Substitutions in a minibinder against a Lactococcus SseB domain protein

The target was the SseB protein N-terminal domain-containing protein from Lactococcus.

Target sequence: MSKYNLSPELNDKLKNSLANQGQFLEDISFVYALQAFPVLVPSKIFFFDVEGHKTLPMFTTEEDLAVFEKSLTEVETEWELRPIREILTALMQTEIASVAFNPKLATDESHDNTVYFDKESLLKFVSYYTGILNEMLDPENVKKERLTRKYLVPTFVWTDEEDKIHRGFANLTTQDGQEFIPIFDNLNSFAAWYNEAYFVDPFKENRGQVLMMDLKTLRHPDEGENVFGKTDGVTINPIGATNDDYQKTLMFWNEIG

Starting binder sequence: GPFDPSFSLDFSYDKDDDDDDDDLTDEEIQEKLTKLVKKRFKGDFRLRFTNANGDESETTVHS

Predicted starting complex, target first:
């Protein structure tokens, strides 16, 4: 019988994120789980040393906690479930520099759910995906006019020799040779593209990034240069469109400004 | 379906933006940009260039 009401989904999403580091859907799913389910942390400030850094242990399974506790021969520590937001807020007020999810002994057979963050990196990671979740899960986003909605935009980013930022896109071509930039106003439509190897493999192979922006910012970026090439515009939620209805997904550059 | 993936990168350049580039030909500028793209990207890409006069050229990169 479980002593704590830990969700197994949190540990599963952590494992998927670590197995697919840097992959958008796996990482955002883990952050969603972190927002939805609390994590096991010490009831009072407790830390251990990792390579000279004070580190807060956190657990997503009771089994990993139990193993860790056996290594604490002279420390009596109580544990509780806390939301990630509360943990990060508390950490920023302390000298603790790092966090460890499910810290393991070197002799343990599996480390597939173990990861270390400095606290600033964890805050940035959680904040980035939380910002995307707030926009993409907000039912008001899809009620806005197309020009003002926020979109997920699969993007290739690079710098030139003068450190100027350039952005390219995962363009799609229609049968008549027109080209469009795929963009997505919801996570389900994005996932339909992301889960199709035919579309996504070159993006993943070339360190593609998913950015969030409205059409005005896409068309006229505040920083750097967007490489539109011979594209005629964007296609919104293109996967699942048919030869009979795909035109409804299109917005041409002259409609955007 | 109605959409197929396309992997092309387009560059527009203006020789007047950089005095150091005033002596470079279109071919030399394109070669410099092609080397930069090959460092960043893998696989088969189309590179399309447009100079200040609006002249277009295209090449395929196998990286």
């Amino acid at each position: 019988m479980s002593k704590y009401n830990l969700s197994p989904e949190l540990n599963d999403k952590l494992k998927n994120s670590l197995a697919n580091q840097g992959q958008f859907l796996e990482d955002i799913s883990f952050v969603y789980a972190l927002q939805a389910f609390p994590v096991l942390v010490p009831s009072k400030i407790f830390f251990f040393d990792v390579e000279g850094h004070k580190t807060l242990p956190m657990f997503t399974t009771e089994e990993d906690l139990a193993v860790f506790e056996k290594s604490l021969t002279e420390v009596e520590t109580e544990w509780e479930l806390r939301p990630i937001r509360e943990i990060l807020t508390a950490l920023m007020q302390t000298e603790i520099a790092s966090v460890a999810f499910n810290p393991k002994l070197a002799t343990d057979e599996s480390h597939d759910n173990t990861v270390y963050f400095d606290k600033e990196s964890l805050l940035k990671f959680v904040s980035y995906y939380t910002g995307i979740l707030n926009e993409m899960l907000d039912p008001e986003n899809v009620k806005k006019e197309r020009l003002t909605r926020k979109y997920l935009v699969p993007t290739f980013v690079w710098t030139d020799e003068e450190d100027k930022i350039h952005r390219g896109f995962a363009n799609l071509t229609t049968q008549d040779g027109q080209e469009f930039i795929p963009i997505f106003d919801n996570l389900n439509s994005f996932a339909a593209w992301y889960n199709e190897a035919y579309f996504v493999d070159p993006f993943k192979e070339n360190r593609g990034q998913v950015l969030m922006m409205d059409l005005k910012t896409l068309r006229h970026p505040d920083e750097g240069e967007n490489v539109f090439g011979k594209t005629d515009g964007v296609t919104i939620n293109p996967i699942g469109a048919t030869n009979d209805d795909y035109q409804k997904t299109l917005m041409f550059w002259n409609e955007i400004g | 379906g109605p959409f197929d993936p396309s992997f092309s990168l387009d560059f527009s350049y203006d020789k007047d933006d950089d005095d150091d580039d005033d002596d470079l030909t279109d071919e030399e500028i394109q070669e410099k940009l092609t080397k930069l793209v090959k460092k960043r990207f893998k696989g088969d890409f189309r590179l399309r260039f447009t100079n200040a006069n609006g002249d277009e050229s295209e090449t395929t990169v196998h990286s």

Every structure and binding effect described here was predicted by computation, not measured.

The first step made R40L and F45L in the starting binder, the current lead. Its helix residue Arg40 had touched target Trp158 and hydrogen-bonded to the backbone of Val157, Asn206 and Arg207, while Phe45 grazed Asn206. The variant was predicted to underperform the lead by far. It could not be placed reliably, perhaps because leucine cannot make arginine's side-chain hydrogen bonds.

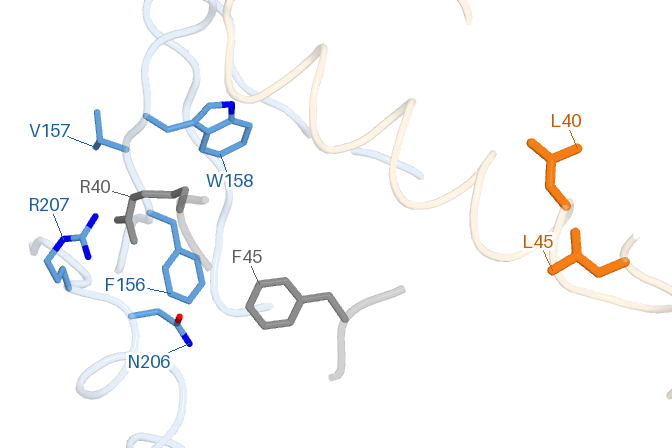
R40L and F45L are overlaid on the lead's pose near target Trp158 and Asn206, with old side chains gray, new ones orange and target residues blue. These views use one predicted model apiece and draw its polar contacts as dashes; the text follows the consensus of the predictions, so the two can differ.

Next came P2I, F3R, F7M and K42N. Binder Pro2 and Phe3 had shared target Tyr246, with Phe3 also reaching Leu172 and Leu250; Phe7 touched Pro202, and the Lys42 backbone bonded to Asn206. The set was likely a major setback. No dependable binding position emerged, and putting a charge into Phe3's largely nonpolar site was one plausible cause.

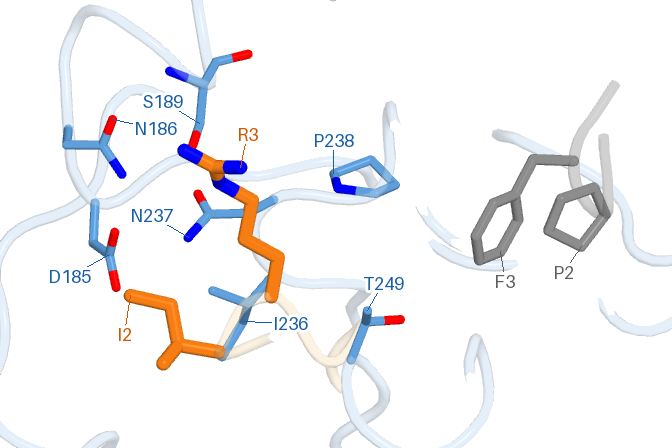
F3R and P2I are overlaid on the lead's pose near target Ile236, Asn237 and Pro238.

The third step combined P2K and F3R with L9K and F41G, at binder residues that had both touched target Trp158. With these in place, predicted binding was far weaker than for the current lead. The binder's placement was uncertain, probably because nonpolar side chains had given way to charges and a bare glycine.

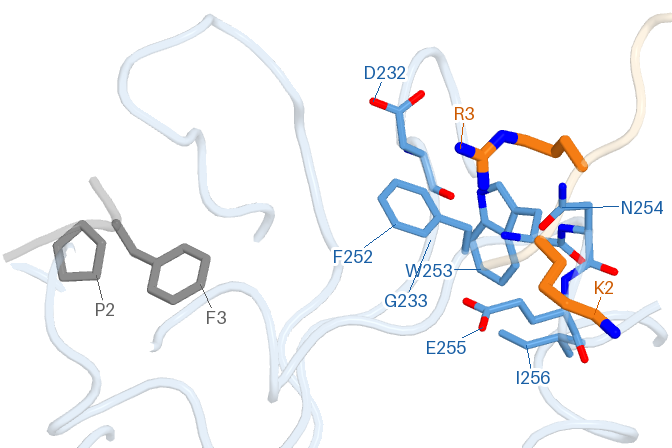
F3R and P2K are overlaid on the lead's pose near target Phe252 and Trp253.

F3Y, D4N, S6P and R40L followed. Binder Asp4 and Ser6 had paired, backbone to backbone, with target Thr173 and Asn171, while Phe3 and Arg40 held their original contacts. Modelled binding fell far short of the lead's, and no clear arrangement was found. Proline lacks a backbone NH, so S6P may have broken the strand pairing.

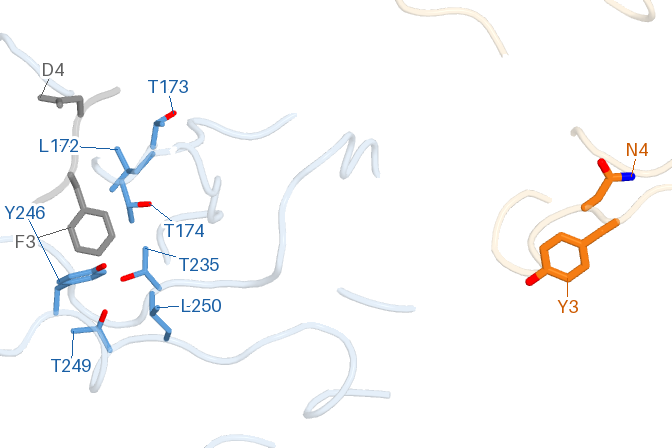
F3Y and D4N are overlaid on the lead's pose near target Leu172, Thr173 and Tyr246.

The fifth step made D10E and D21Q. Binder Asp10, in the first strand, had touched target Gly229 and bonded to the Lys230 backbone; Asp21, in a loop, had no lasting contact. The pair was likely a large improvement, and became the current lead. Glu10 lay along target Val227, Phe228 and Gly229, despite the like charge of nearby Glu179, while Gln21 stayed clear. Glutamate's longer reach may have helped, though it was not tested alone.

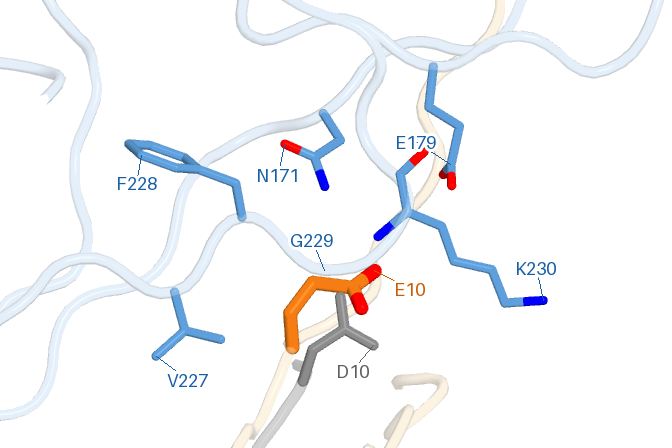
D10E is shown with target Glu179, Val227, Phe228 and Gly229.

D4T, F7K, E10Q and S12M came next. Binder Asp4 had bonded to target Thr173 and Tyr198, Phe7 touched Pro202, and Glu10 and, faintly, Ser12 met Val227. With these substitutions, binding was expected to be much weaker than the lead's. The model settled on no trustworthy complex; replacing the Phe7 ring with a charge was one suspect.

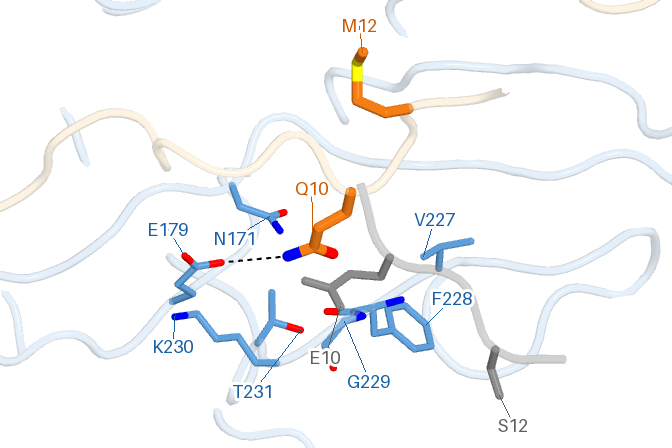
E10Q and S12M are shown with target Val227, Phe228 and Gly229.

The seventh step made G1Y, D4K, E56V and S63N. Binder Gly1 had brushed target Asn243, Asp4 bonded to Thr173 and Tyr198, Glu56 formed a salt bridge with Lys230, and Ser63 had no regular partner. The variant was predicted to outperform the current lead, and replaced it with all four substitutions. Tyr1 rested on target Phe199 and bonded to the Pro238 backbone, Lys4 kept the strand pairing, and Val56 touched Lys230. Binder Phe7 also gained target Trp193 and Phe199, so added aromatic contact may have outweighed the lost polar bonds.

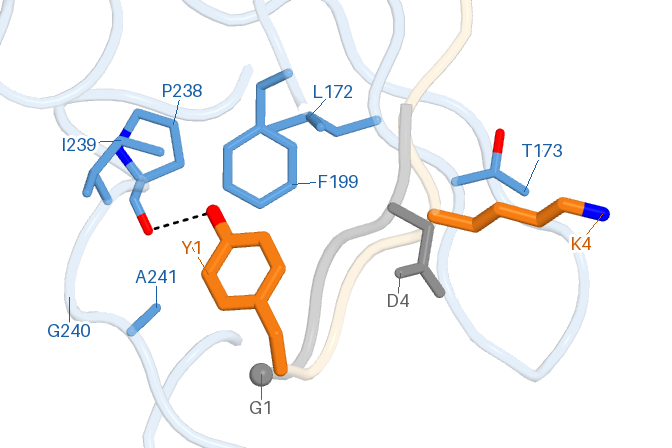
D4K and G1Y are shown with target Thr173, Phe199 and Pro238.

S6T, F11L, K32P and V37I followed. Binder Ser6 had paired with target Asn171, Phe11 touched Trp158 and His166, Lys32 bridged to Glu162, and Val37 met Trp158. The combination was likely a setback. Thr6 added a bond to target Thr173 and Ile37 kept Trp158, but Leu11 lost His166, Pro32 lost the salt bridge, and strand pairing with Phe169 and Arg167 disappeared. The smaller side chain at 11, or proline within the helix, may have unsettled the strand.

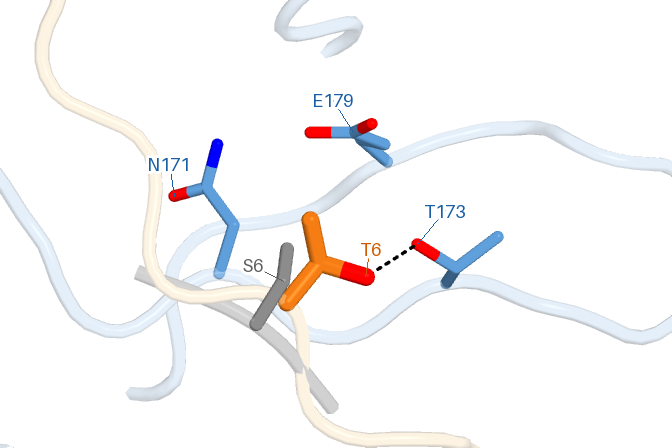
S6T is shown with target Asn171, Thr173 and Glu179.

The ninth step made L9Y and F41H. Both binder residues had touched target Phe156, and Phe41 also met Trp158 and Asn206. With the pair in place, computed binding was far weaker than the lead's. Tyr9 reached target Trp158 and Gly168, but His41 and Phe11 lost Trp158, and Phe7 lost Trp193 and Phe199. Extra bulk and polarity may have disturbed a snug nonpolar cluster.

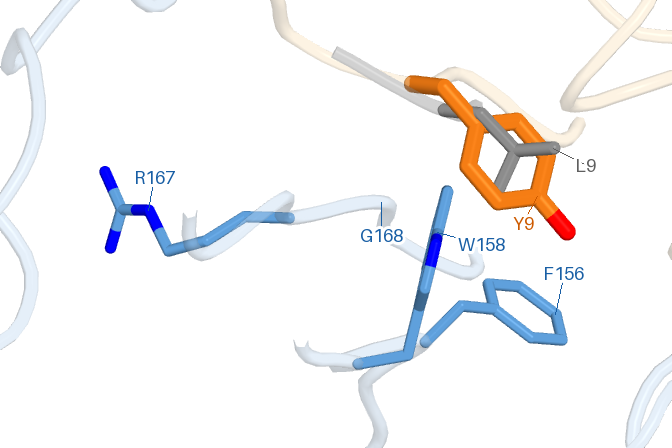
L9Y is shown with target Phe156, Trp158 and Gly168.

L9R and F41L altered the same binder residues beside target Phe156. This variant was predicted to underperform the current lead badly, and its position was unresolved. Burying arginine or shrinking Phe41 could each have been costly; since these positions always changed together, their effects could not be separated.

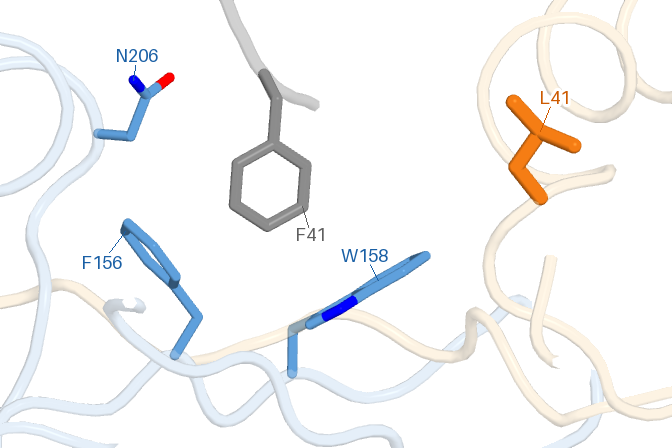
F41L is overlaid on the lead's pose near target Phe156, Trp158 and Asn206.

The eleventh step combined F3L, F7M, E10W and F41H. Binder Phe3 had reached target Leu250, Phe7 sat among Phe156, Trp193, Phe199 and Phe203, Glu10 lay against Phe169, Glu225 and Val227, and Phe41 touched Phe156 and Trp158. The set was likely a severe setback. Trp10 found new neighbours, including target Phe228 and Thr231, but Leu3 lost Leu250, Met7 kept only Phe156 among those rings, and His41 retained just Asn206. Removing the phenylalanines probably cost more than tryptophan supplied.

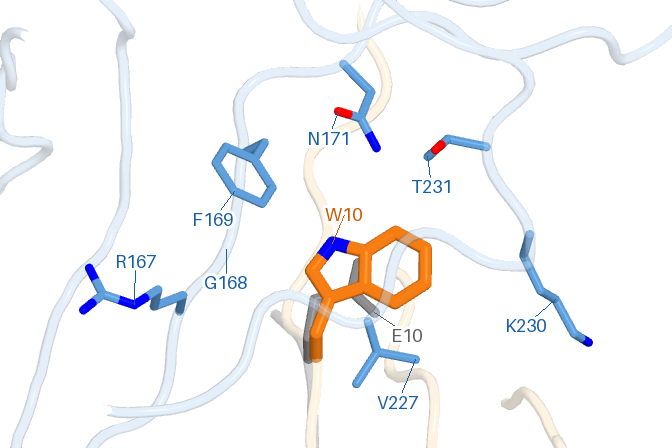
E10W is shown with target Arg167, Phe169, Val227 and Thr231.

F3W and T50K came next. Binder Phe3 had touched target Leu172, Thr174, Tyr246 and Leu250, and Thr50 hydrogen-bonded to Lys230. With both in place, predicted binding was about the same, and the lead stayed. Trp3 traded target Leu250 for Pro238, and Lys50 formed a salt bridge with Glu225, while binder Arg48 and Val56 stopped resting on Lys230. Gains and losses may have cancelled.

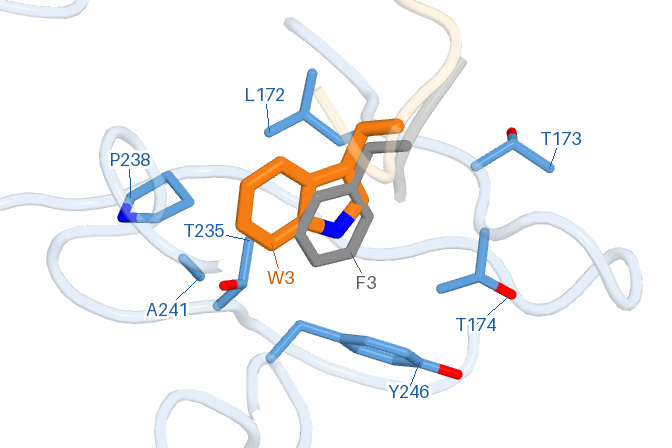
F3W is shown with target Leu172, Thr174, Pro238 and Tyr246.

The thirteenth step made S12R and K32N. Binder Ser12 had bonded to target Lys164 and Glu225, and Lys32 bridged to Glu162. The variant's modelled binding paralleled that of the current lead, which was kept. Arg12 touched target Val227 instead, and Asn32 had no lasting contact, suggesting that the lost polar bonds were dispensable.

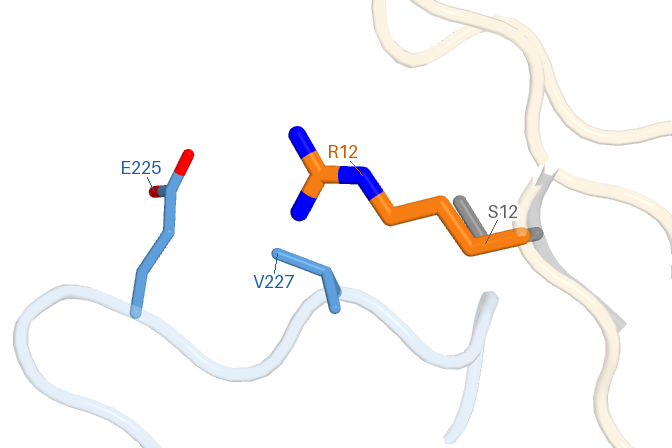
S12R is shown with target Glu225 and Val227.

E10I and R46M followed. Binder Glu10 had paired with the backbone of target Arg167 and touched Phe169 and Val227, while Arg46 formed a salt bridge with Glu179. The pair was likely a large setback. No credible complex was modelled, leaving the cause open, though methionine could not have kept that salt bridge.

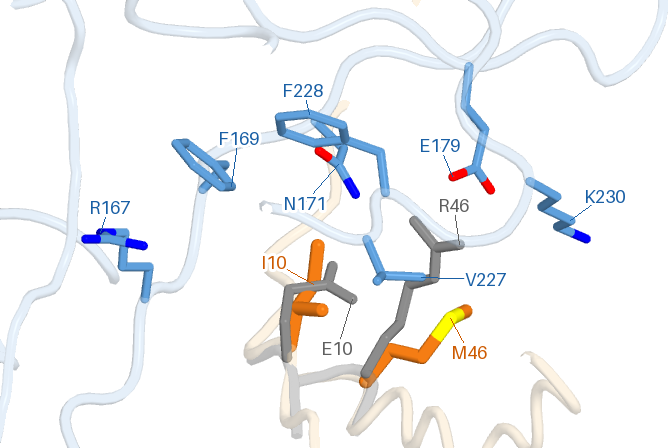
E10I and R46M are shown with target Phe169, Glu179 and Val227.

The fifteenth step made Y1F, F11N, R40V and R46P. Binder Tyr1 and Arg40 had bonded to the backbone of target Pro238 and Asn206, respectively, Phe11 touched Trp158 and His166, and Arg46 bridged to Glu179. With these in place, expected binding was far weaker than the lead's. Placement was unreliable, plausibly because polar bonds and an aromatic contact were removed while proline entered a strand.

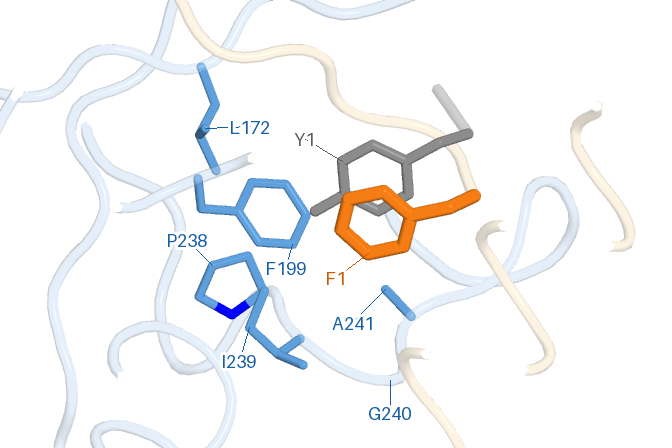
Y1F is shown with target Phe199 and Pro238.

The best design was the seventh step's variant, carrying G1Y, D4K, D10E, D21Q, E56V and S63N. It was predicted to bind far better than the start, with a confidently modelled interface.

Final binder sequence: YPFKPSFSLEFSYDKDDDDDQDDLTDEEIQEKLTKLVKKRFKGDFRLRFTNANGDVSETTVHN

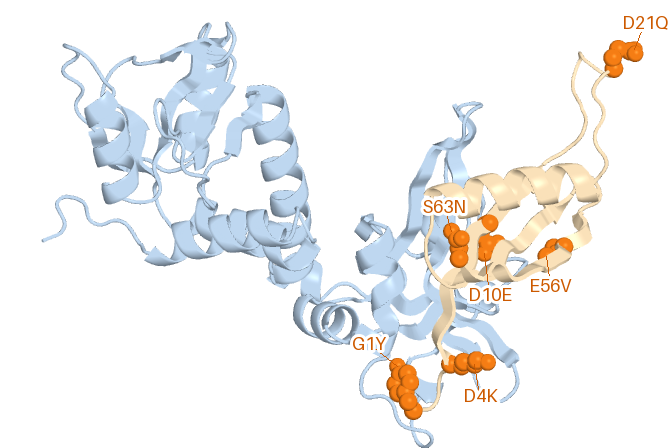
The final complex is shown with the target pale blue, the binder pale orange and side chains that differ from the start as orange spheres.

For this target, the predictions favor a binder strand whose positions 4, 6, 8 and 10 pair with target Thr173, Asn171, Phe169 and Arg167. They favor large nonpolar side chains around it: Tyr1 against target Phe199, phenylalanine or perhaps tryptophan at 3 near Leu172 and Tyr246, Phe7 among Trp193, Phe199 and Phe203, and Leu9, Phe11 and Phe41 over Phe156 and Trp158. The preferred polar residues were binder Glu10 beside target Val227, Arg40 at the Asn206 backbone and Arg46 facing Glu179, while positions 12 and 32 looked tolerant. Because substitutions came in groups, these assignments remain inferences, but the predictions argue against charges in the nonpolar sites, shrinking the phenylalanines, and proline within a strand or helix.